The target is a response regulator receiver domain-containing protein from Alphaproteobacteria: MTIEILYVDDEPDLREVATIALEIDPELHVRACGSGAEALAILETWTPDLVLLDMMMPDMDGPTTHSEIRRRFGSRVPIVYITARAQEHERQHLMSLGALGVIAKPFDAMTLATQVHELVDRV

The starting design is a 68-residue minibinder: FERLLRRHLERVAGEVKTEEDALREARKFAMAFMRAEGIKDEDAQAFYFDEAKRIGEEFWRRLERERN

Predicted structure:
């Protein structure tokens, strides 16, 4: 069984590192895109098991993308944020919006897959 | 680092036509890796750049043999 991840991040270099890091786990398959708008378009025709969502993106930020996903597709797809702003207050706020979890940036490329797999297992 | 860089180079192998291409891709990945991990120490950065050069050269030598 393959676990399908949609990774949304506007920085191409981070998309490449995160994709490679996540796919160390052979059960994870990652599709990445560069914007919230692109993520919404992908979700029209593809339902991942989890969306890993960057907080800070130009034009449509993480919380706005999260809100649009919920509005258009409901709460069937778990959302995990990945953010440089992961202090306890900020983490609790994102969890109150319905996030499954929050991963801090900078991230450990060698353990990212384990963190994400464990979050998916809680769904 | 080394396993992640090798996977990157395999993913872009079709675009690698010269040794310079391999070294450029390896260095680009090293910079992205260090940014993702938050590595700012200059000695640590030098280490990763040296490793990227070594691995990129090794990767090119393998590709060169395979294409001949």
């Amino acid at each position: 069984m393959t676990i399908e991840i949609l990774y949304v991040d506007d920085e191409p270099d981070l998309r490449e590192v995160a994709t490679i890091a996540l796919e160390i786990d052979p059960e994870l398959h990652v599709r990445a895109c560069g914007s919230g708008a692109e993520a919404l378009a992908i979700l029209e025709t593809w339902t991942p098991d989890l969306v890993l969502l960057d907080m800070m993106m130009p034009d449509m930020d993480g919380p706005t993308t999260h809100s649009e996903i919920r509005r258009r597709f409901g709460s069937r797809v778990p959302i995990v944020y990945i953010t440089a702003r992961a202090q306890e207050h900020e983490r609790q706020h994102l969890m109150s919006l319905g996030a499954l979890g929050v991963i801090a940036k900078p991230f450990d490329a060698m353990t990212l897959a384990t963190q994400v797999h464990e979050l998916v297992d809680r769904v | 680092f080394e396993r992640l860089l090798r996977r990157h180079l395999e993913r872009v192998a079709g675009e690698v036509k010269t040794e310079e291409d391999a070294l450029r891709e390896a260095r680009k990945f090293a910079m992205a890796f260090m940014r993702a991990e938050g590595i700012k120490d200059e000695d640590a950065q030098a280490f990763y750049f040296d490793e990227a050069k070594r691995i990129g050269e090794e990767f090119w030598r393998r590709l060169e043999r395979e294409r001949n």

The binder's first two helices cover a hydrophobic target patch that includes Val17, Ile20, Ile24, Phe107, Ala109 and Met110, bordered by acidic Glu11, Asp13, Glu16, Glu23 and Asp108. All structures and binding effects here are computed, not measured.

Binder Arg3 grazes target Ile24, and binder Arg35 forms a salt bridge with target Glu11. Does R3E/R35K do anything to predicted binding at all?

Result: Yes, it strengthens it, and this mutant becomes the current lead. Lys35 keeps the bridge, and binder Arg7 gains contact with target Ile24. Neither swap can be credited alone.

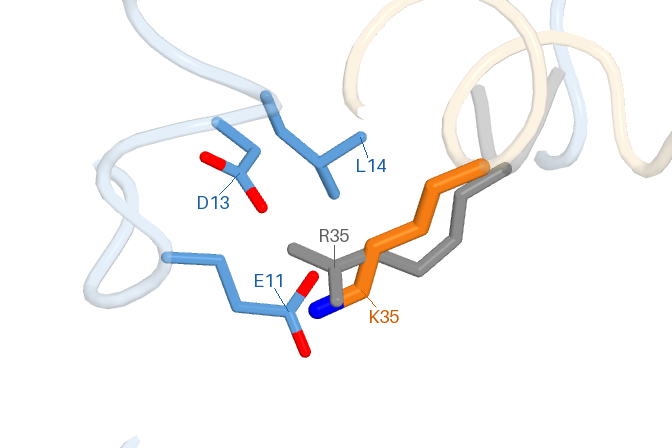
R35K near Glu11, Asp13 and Leu14, with the old side chain gray, the new one orange and target residues blue. The close-ups each come from a single predicted structure, whose polar contacts are dashed; the discussion ignores those that don't recur across predictions.

Binder Leu4 nestles among target Ile20, Ala21, Ile24, Ala109 and Met110, while binder Glu3 grazes Ile24. Binder Glu37 hydrogen-bonds to target Ala109's backbone. Would binding be better or worse after E3K/L4V/E37V?

Result: Far worse, by prediction, with no reliable bound structure. Valine may be too short to replace Leu4, and its side chain cannot make Glu37's hydrogen bond.

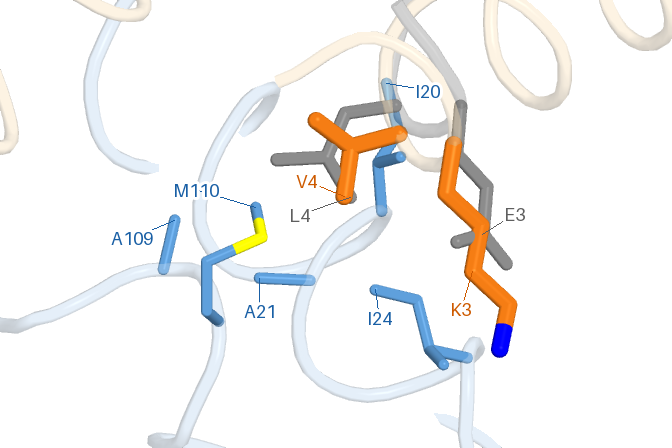
L4V and E3K beside target Ile20, Ile24 and Met110.

Binder His8 hydrogen-bonds to target Glu16, binder Ala32 rests against target Asp13, and binder Glu37 lies near target Asp108. Does H8I/A32W/E37Y improve binding, or is it a liability?

Result: It's a severe predicted liability, leaving the binder's placement uncertain. Added bulk and lost hydrogen bonds may outweigh any relief of repulsion from Asp108.

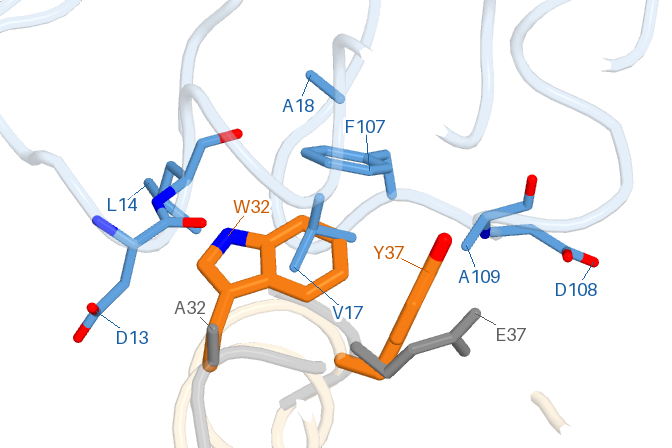
E37Y and A32W overlaid on the current lead's pose, near target Asp13, Asp108 and Ala109.

Binder Leu4, Ala32 and Glu37 meet the target's hydrophobic patch, Asp13 and Ala109 backbone, respectively. Does L4V/A32I/E37I affect binding at all?

Result: Yes, predicted binding weakens greatly, and no dependable complex emerges. Shortening Leu4 and losing Glu37 are again suspects, though neither is tested alone.

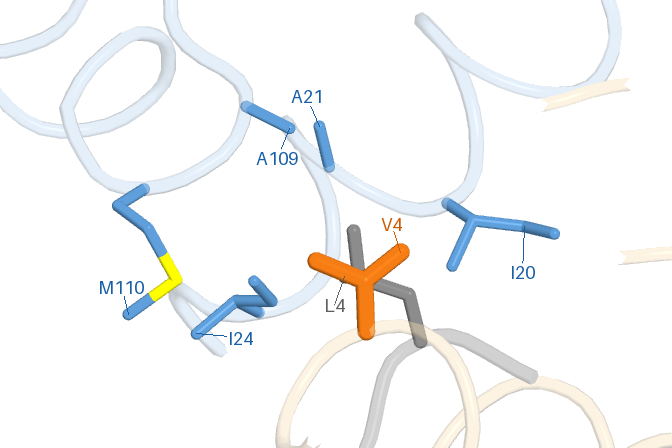
L4V among target Ile20, Ala21, Ile24, Ala109 and Met110.

Binder Glu10, on helix 1, makes no lasting target contact, while Ala32, on helix 2, touches target Asp13. Would the design bind better or worse after E10A/A32K?

Result: Worse, the prediction suggests. Binder Lys32 and Lys35 gain bridges to target Glu16 and Asp13, respectively. However, binder Arg11 loses its Glu16 bridge, binder His8 its Glu16 packing, and binder Phe29 its contact with target Val17. Lys32 may be competing for an acid that already has partners.

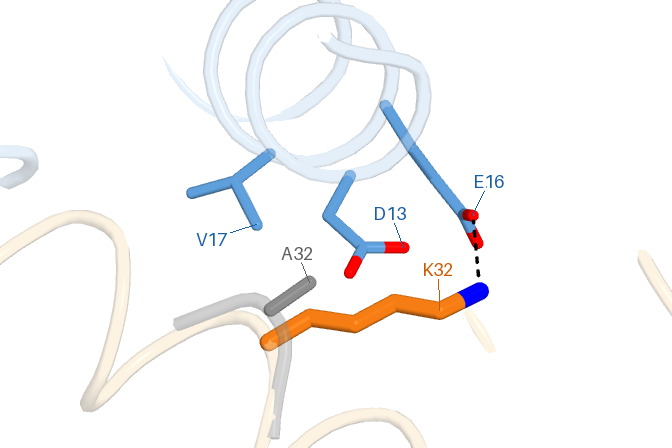
A32K beside target Asp13, Glu16 and Val17.

Binder Arg7 touches target Ile20, Ile24 and the Glu23 backbone. Binder His8 meets target Glu16 and Ile20, and binder Ala32 meets target Asp13. Does R7E/H8F/A32K improve binding, or is it a liability?

Result: It improves predicted binding and becomes the current lead. Glu7 and Phe8 retain the packing without the hydrogen bonds. Lys32 bridges to target Glu16, while binder Arg11 switches to target Glu23 and binder Lys35 to target Asp13. Lys32 may suit this setting because Arg11 finds another partner.

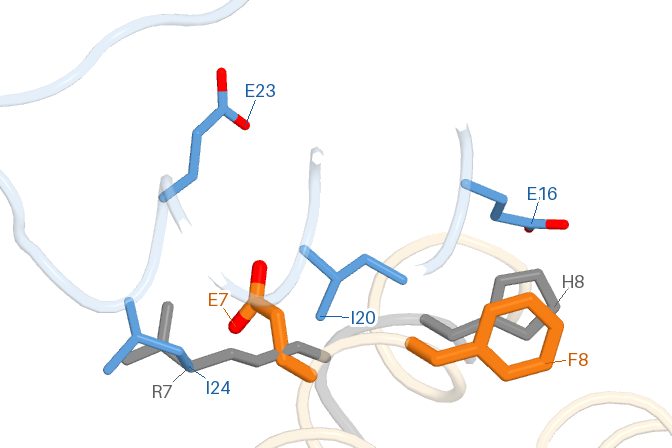
R7E and H8F against target Glu16, Ile20, Glu23 and Ile24.

Binder Phe1 brushes target Met110, and binder Phe33 leans on target Ala109. Does F1A/F33N do anything to binding?

Result: Yes, it sharply weakens modelled binding. Both new residues only skim the target. Binder Leu4 loses target Ala109 and Met110, and binder Phe8 loses target Glu16, although binder Phe29 regains target Val17. One or both removed rings probably support the packing around Leu4.

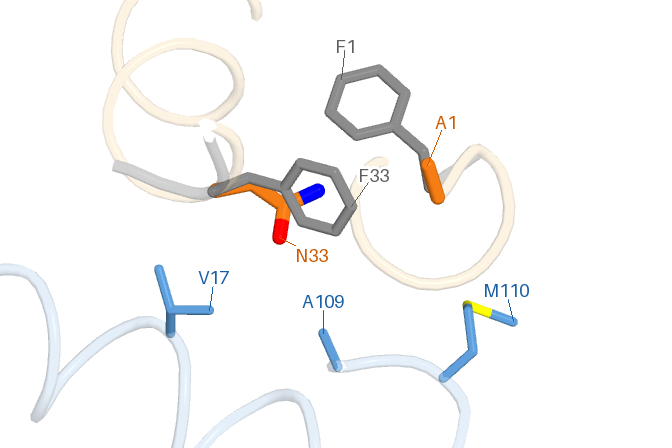
F33N and F1A near target Val17, Ala109 and Met110.

Binder Leu4 occupies the hydrophobic patch, and binder Phe8 covers target Glu16 and Ile20. Binder Ala36 tucks against target Leu14, Val17 and Phe107. Would binding be better or worse after L4W/F8V/A36F?

Result: Much worse, as computed, with no trustworthy pose. Large rings may overcrowd two snug sites, while valine offers less surface than Phe8.

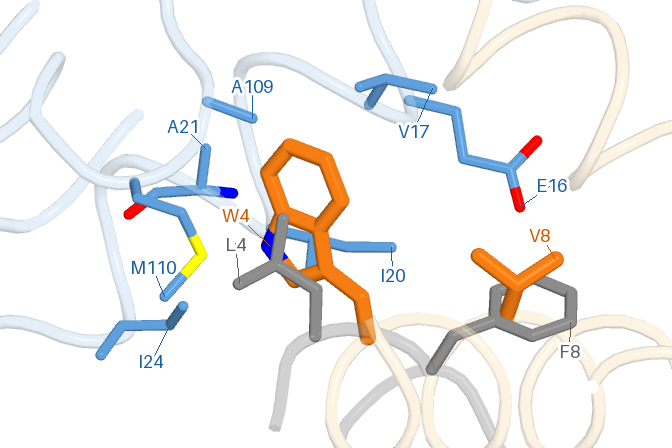
L4W and F8V beside target Glu16, Ile20, Ile24 and Met110.

Binder Glu7 and Phe8 both touch target Ile20, and binder Phe33 touches target Ala109. Is E7R/F8H/F33E an improvement or a liability?

Result: It's a major predicted liability, and the complex is unresolved. Arg7 and His8 were tolerated in earlier designs, so suspicion falls on Glu33, which puts charge against a nonpolar surface.

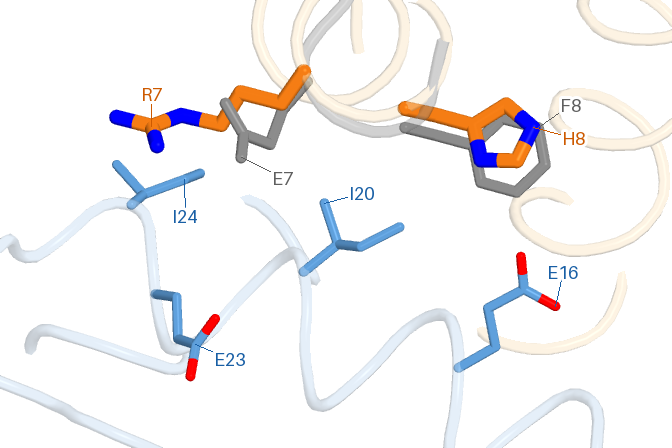
E7R and F8H near target Glu16, Ile20, Glu23 and Ile24.

Binder Leu4 and Ala36 sit on the hydrophobic patch, while binder Lys32 pairs with target Glu16. Does L4F/K32G/A36I change binding at all?

Result: Yes, predicted binding falls steeply. Phe4 keeps leucine's partners, Ile36 adds target Ala18, and binder Lys28 takes over the Glu16 bridge, though binder Glu37 loses its packing against target Ala109. These contacts hardly explain so large a drop, but glycine may destabilize helix 2.

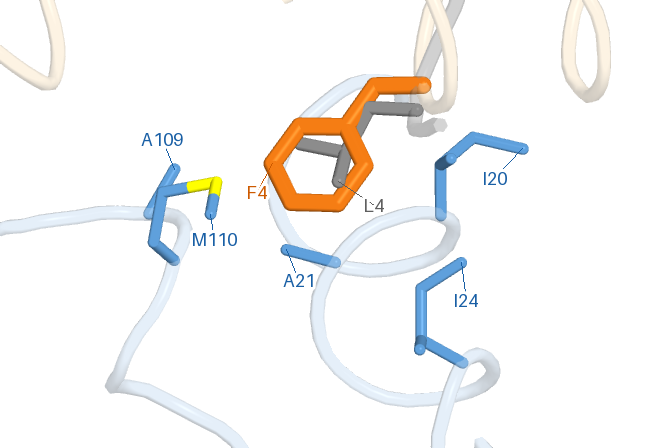
L4F among target Ile20, Ala21, Ile24, Ala109 and Met110.

Binder Lys32 and Lys35 pair with target Glu16 and Asp13, and binder Glu37 holds target Ala109's backbone. Would the design bind better or worse after K32A/K35R/E37L?

Result: Far worse, by prediction, with no settled binding mode. Two swaps restore starting residues, making the loss of Glu37 the likeliest cause.

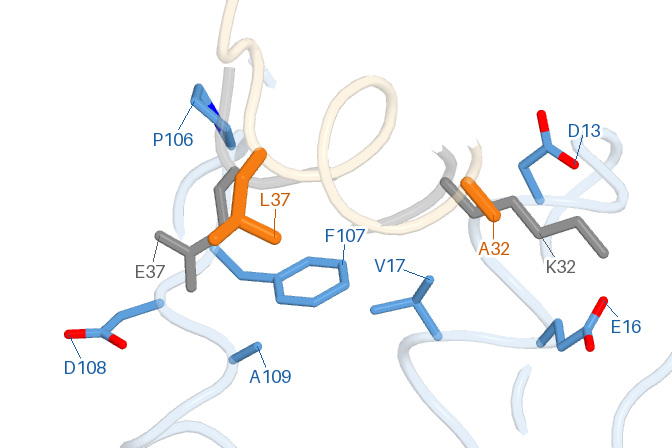
E37L and K32A near target Asp13, Glu16, Asp108 and Ala109.

Binder Lys28, on helix 2, and Phe47 and Arg62, on helix 3, have no persistent target contacts. Does K28D/F47Y/R62E improve binding, or is it a liability?

Result: It improves computed binding and becomes the current lead. The new residues also stay off the target, so contacts do not explain the gain. An effect on the binder's own fold is possible.

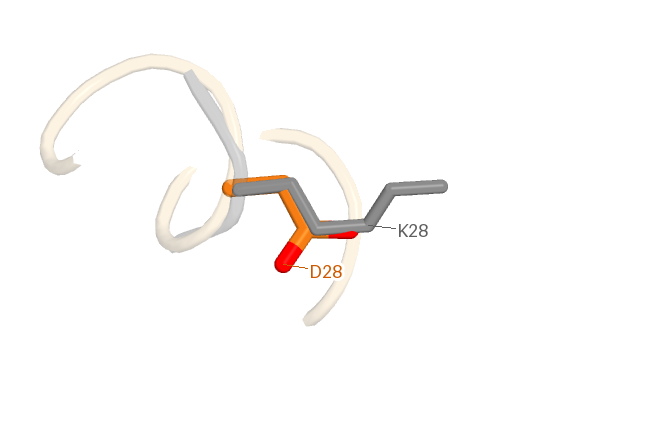
K28D, with no target residue near enough to draw.

Binder Glu3 touches target Ile24, binder Glu37 meets target Asp108 and Ala109, and binder Gly38 grazes target Pro106. Does E3F/E37Y/G38Y do anything to binding?

Result: Yes, it greatly weakens predicted binding, leaving no convincing pose. Losing Glu37's hydrogen bond or the loop glycine's flexibility could disturb the end of helix 2.

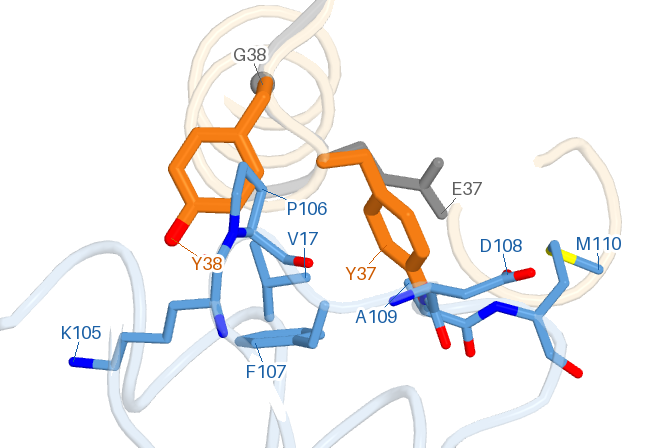
E37Y and G38Y overlaid on the current lead's pose, beside target Pro106, Asp108 and Ala109.

Binder Phe8 covers target Glu16 and Ile20, binder Lys32 bridges to Glu16, and binder Phe33 contacts target Ala109. Would binding be better or worse after F8Y/K32A/F33Y?

Result: Worse, as modelled. Both tyrosines keep the ring contacts, but the Glu16 bridge disappears, binder Lys35 returns to target Glu11, and binder Ala36 loses target Leu14. Removing Lys32 plausibly contributes, though the added hydroxyls may too.

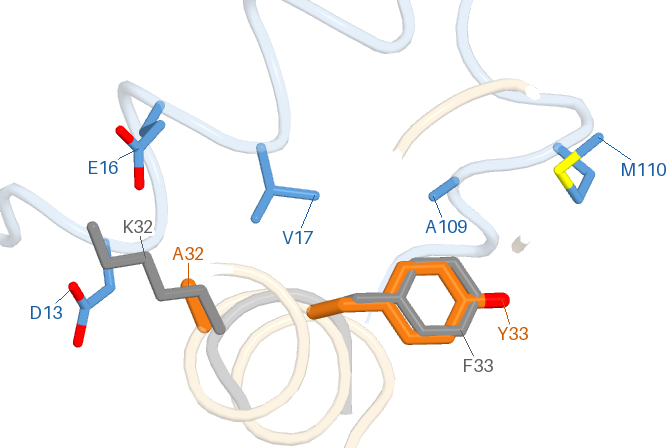
K32A and F33Y near target Asp13, Glu16 and Ala109.

Binder Arg11 lies across target Ile20 and bridges to target Glu23, while binder Asp50 has no steady partner on the target. Does R11E/D50R help binding, or is it a liability?

Result: It's a large predicted liability, and the binder cannot be placed reliably. An acid facing target Glu23 probably turns attraction into repulsion.

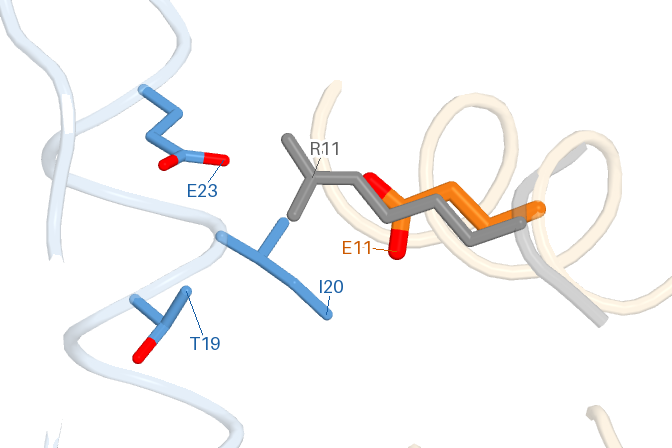
R11E beside target Thr19, Ile20 and Glu23.

Binder Phe29 touches target Ile20, binder Lys32 pairs with target Glu16, and binder Ala36 shares a backbone hydrogen bond with target Phe107. Does F29W/K32H/A36I affect binding at all?

Result: Yes, predicted binding is far weaker, with no clear bound arrangement. Extra bulk may push helix 2 away, and mostly neutral histidine is a poor salt-bridge partner.

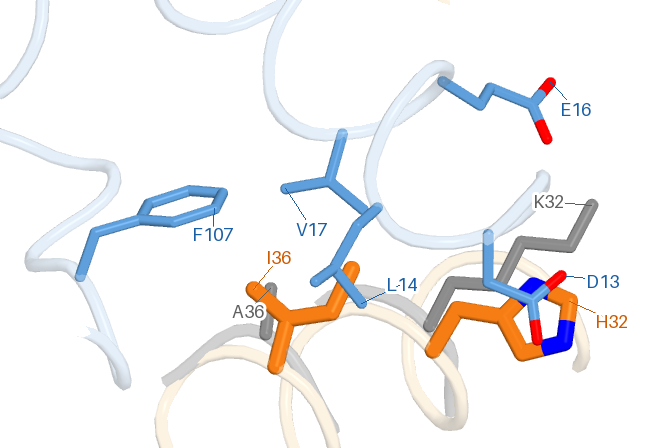
A36I and K32H overlaid on the current lead's pose, near target Leu14, Glu16 and Phe107.

The best design carries R3E/R7E/H8F/K28D/A32K/R35K/F47Y/R62E and is predicted to bind far better than the start: FEELLREFLERVAGEVKTEEDALREARDFAMKFMKAEGIKDEDAQAYYFDEAKRIGEEFWRELERERN

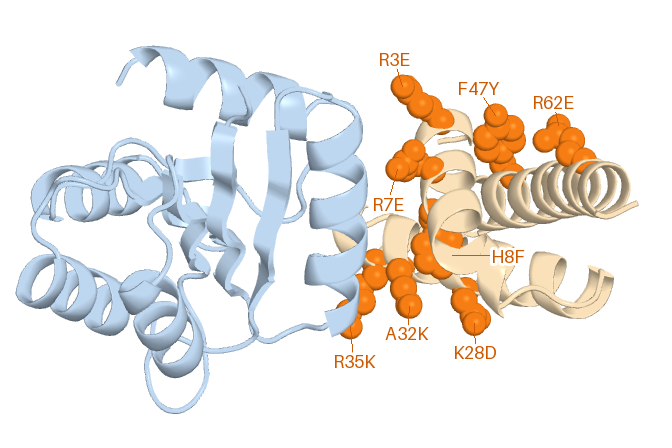
The final complex, with the target pale blue, the binder pale orange and changed side chains as orange spheres.

The predictions favor a hydrophobic centre of binder Leu4, Phe8, Phe29 and Phe33 over the target surface around Ile20, Ile24 and Ala109. Around it they favor positive side chains, with binder Arg11, Lys32 and Lys35 pairing with target Glu23, Glu16 and Asp13, respectively, although Lys32 appears to depend on its neighbours. At the end of helix 2, they favor small Ala36 and hydrogen-bonding Glu37, which engage the target backbone at Phe107 and Ala109. Every mutant replacing Glu37 is predicted to bind far worse, despite the like charge on nearby target Asp108.

The predictions disfavor resizing binder Leu4, enlarging Ala36, replacing Phe33 with a small polar or charged residue, and making position 11 acidic. Because the swaps come in groups, each of these preferences is an inference.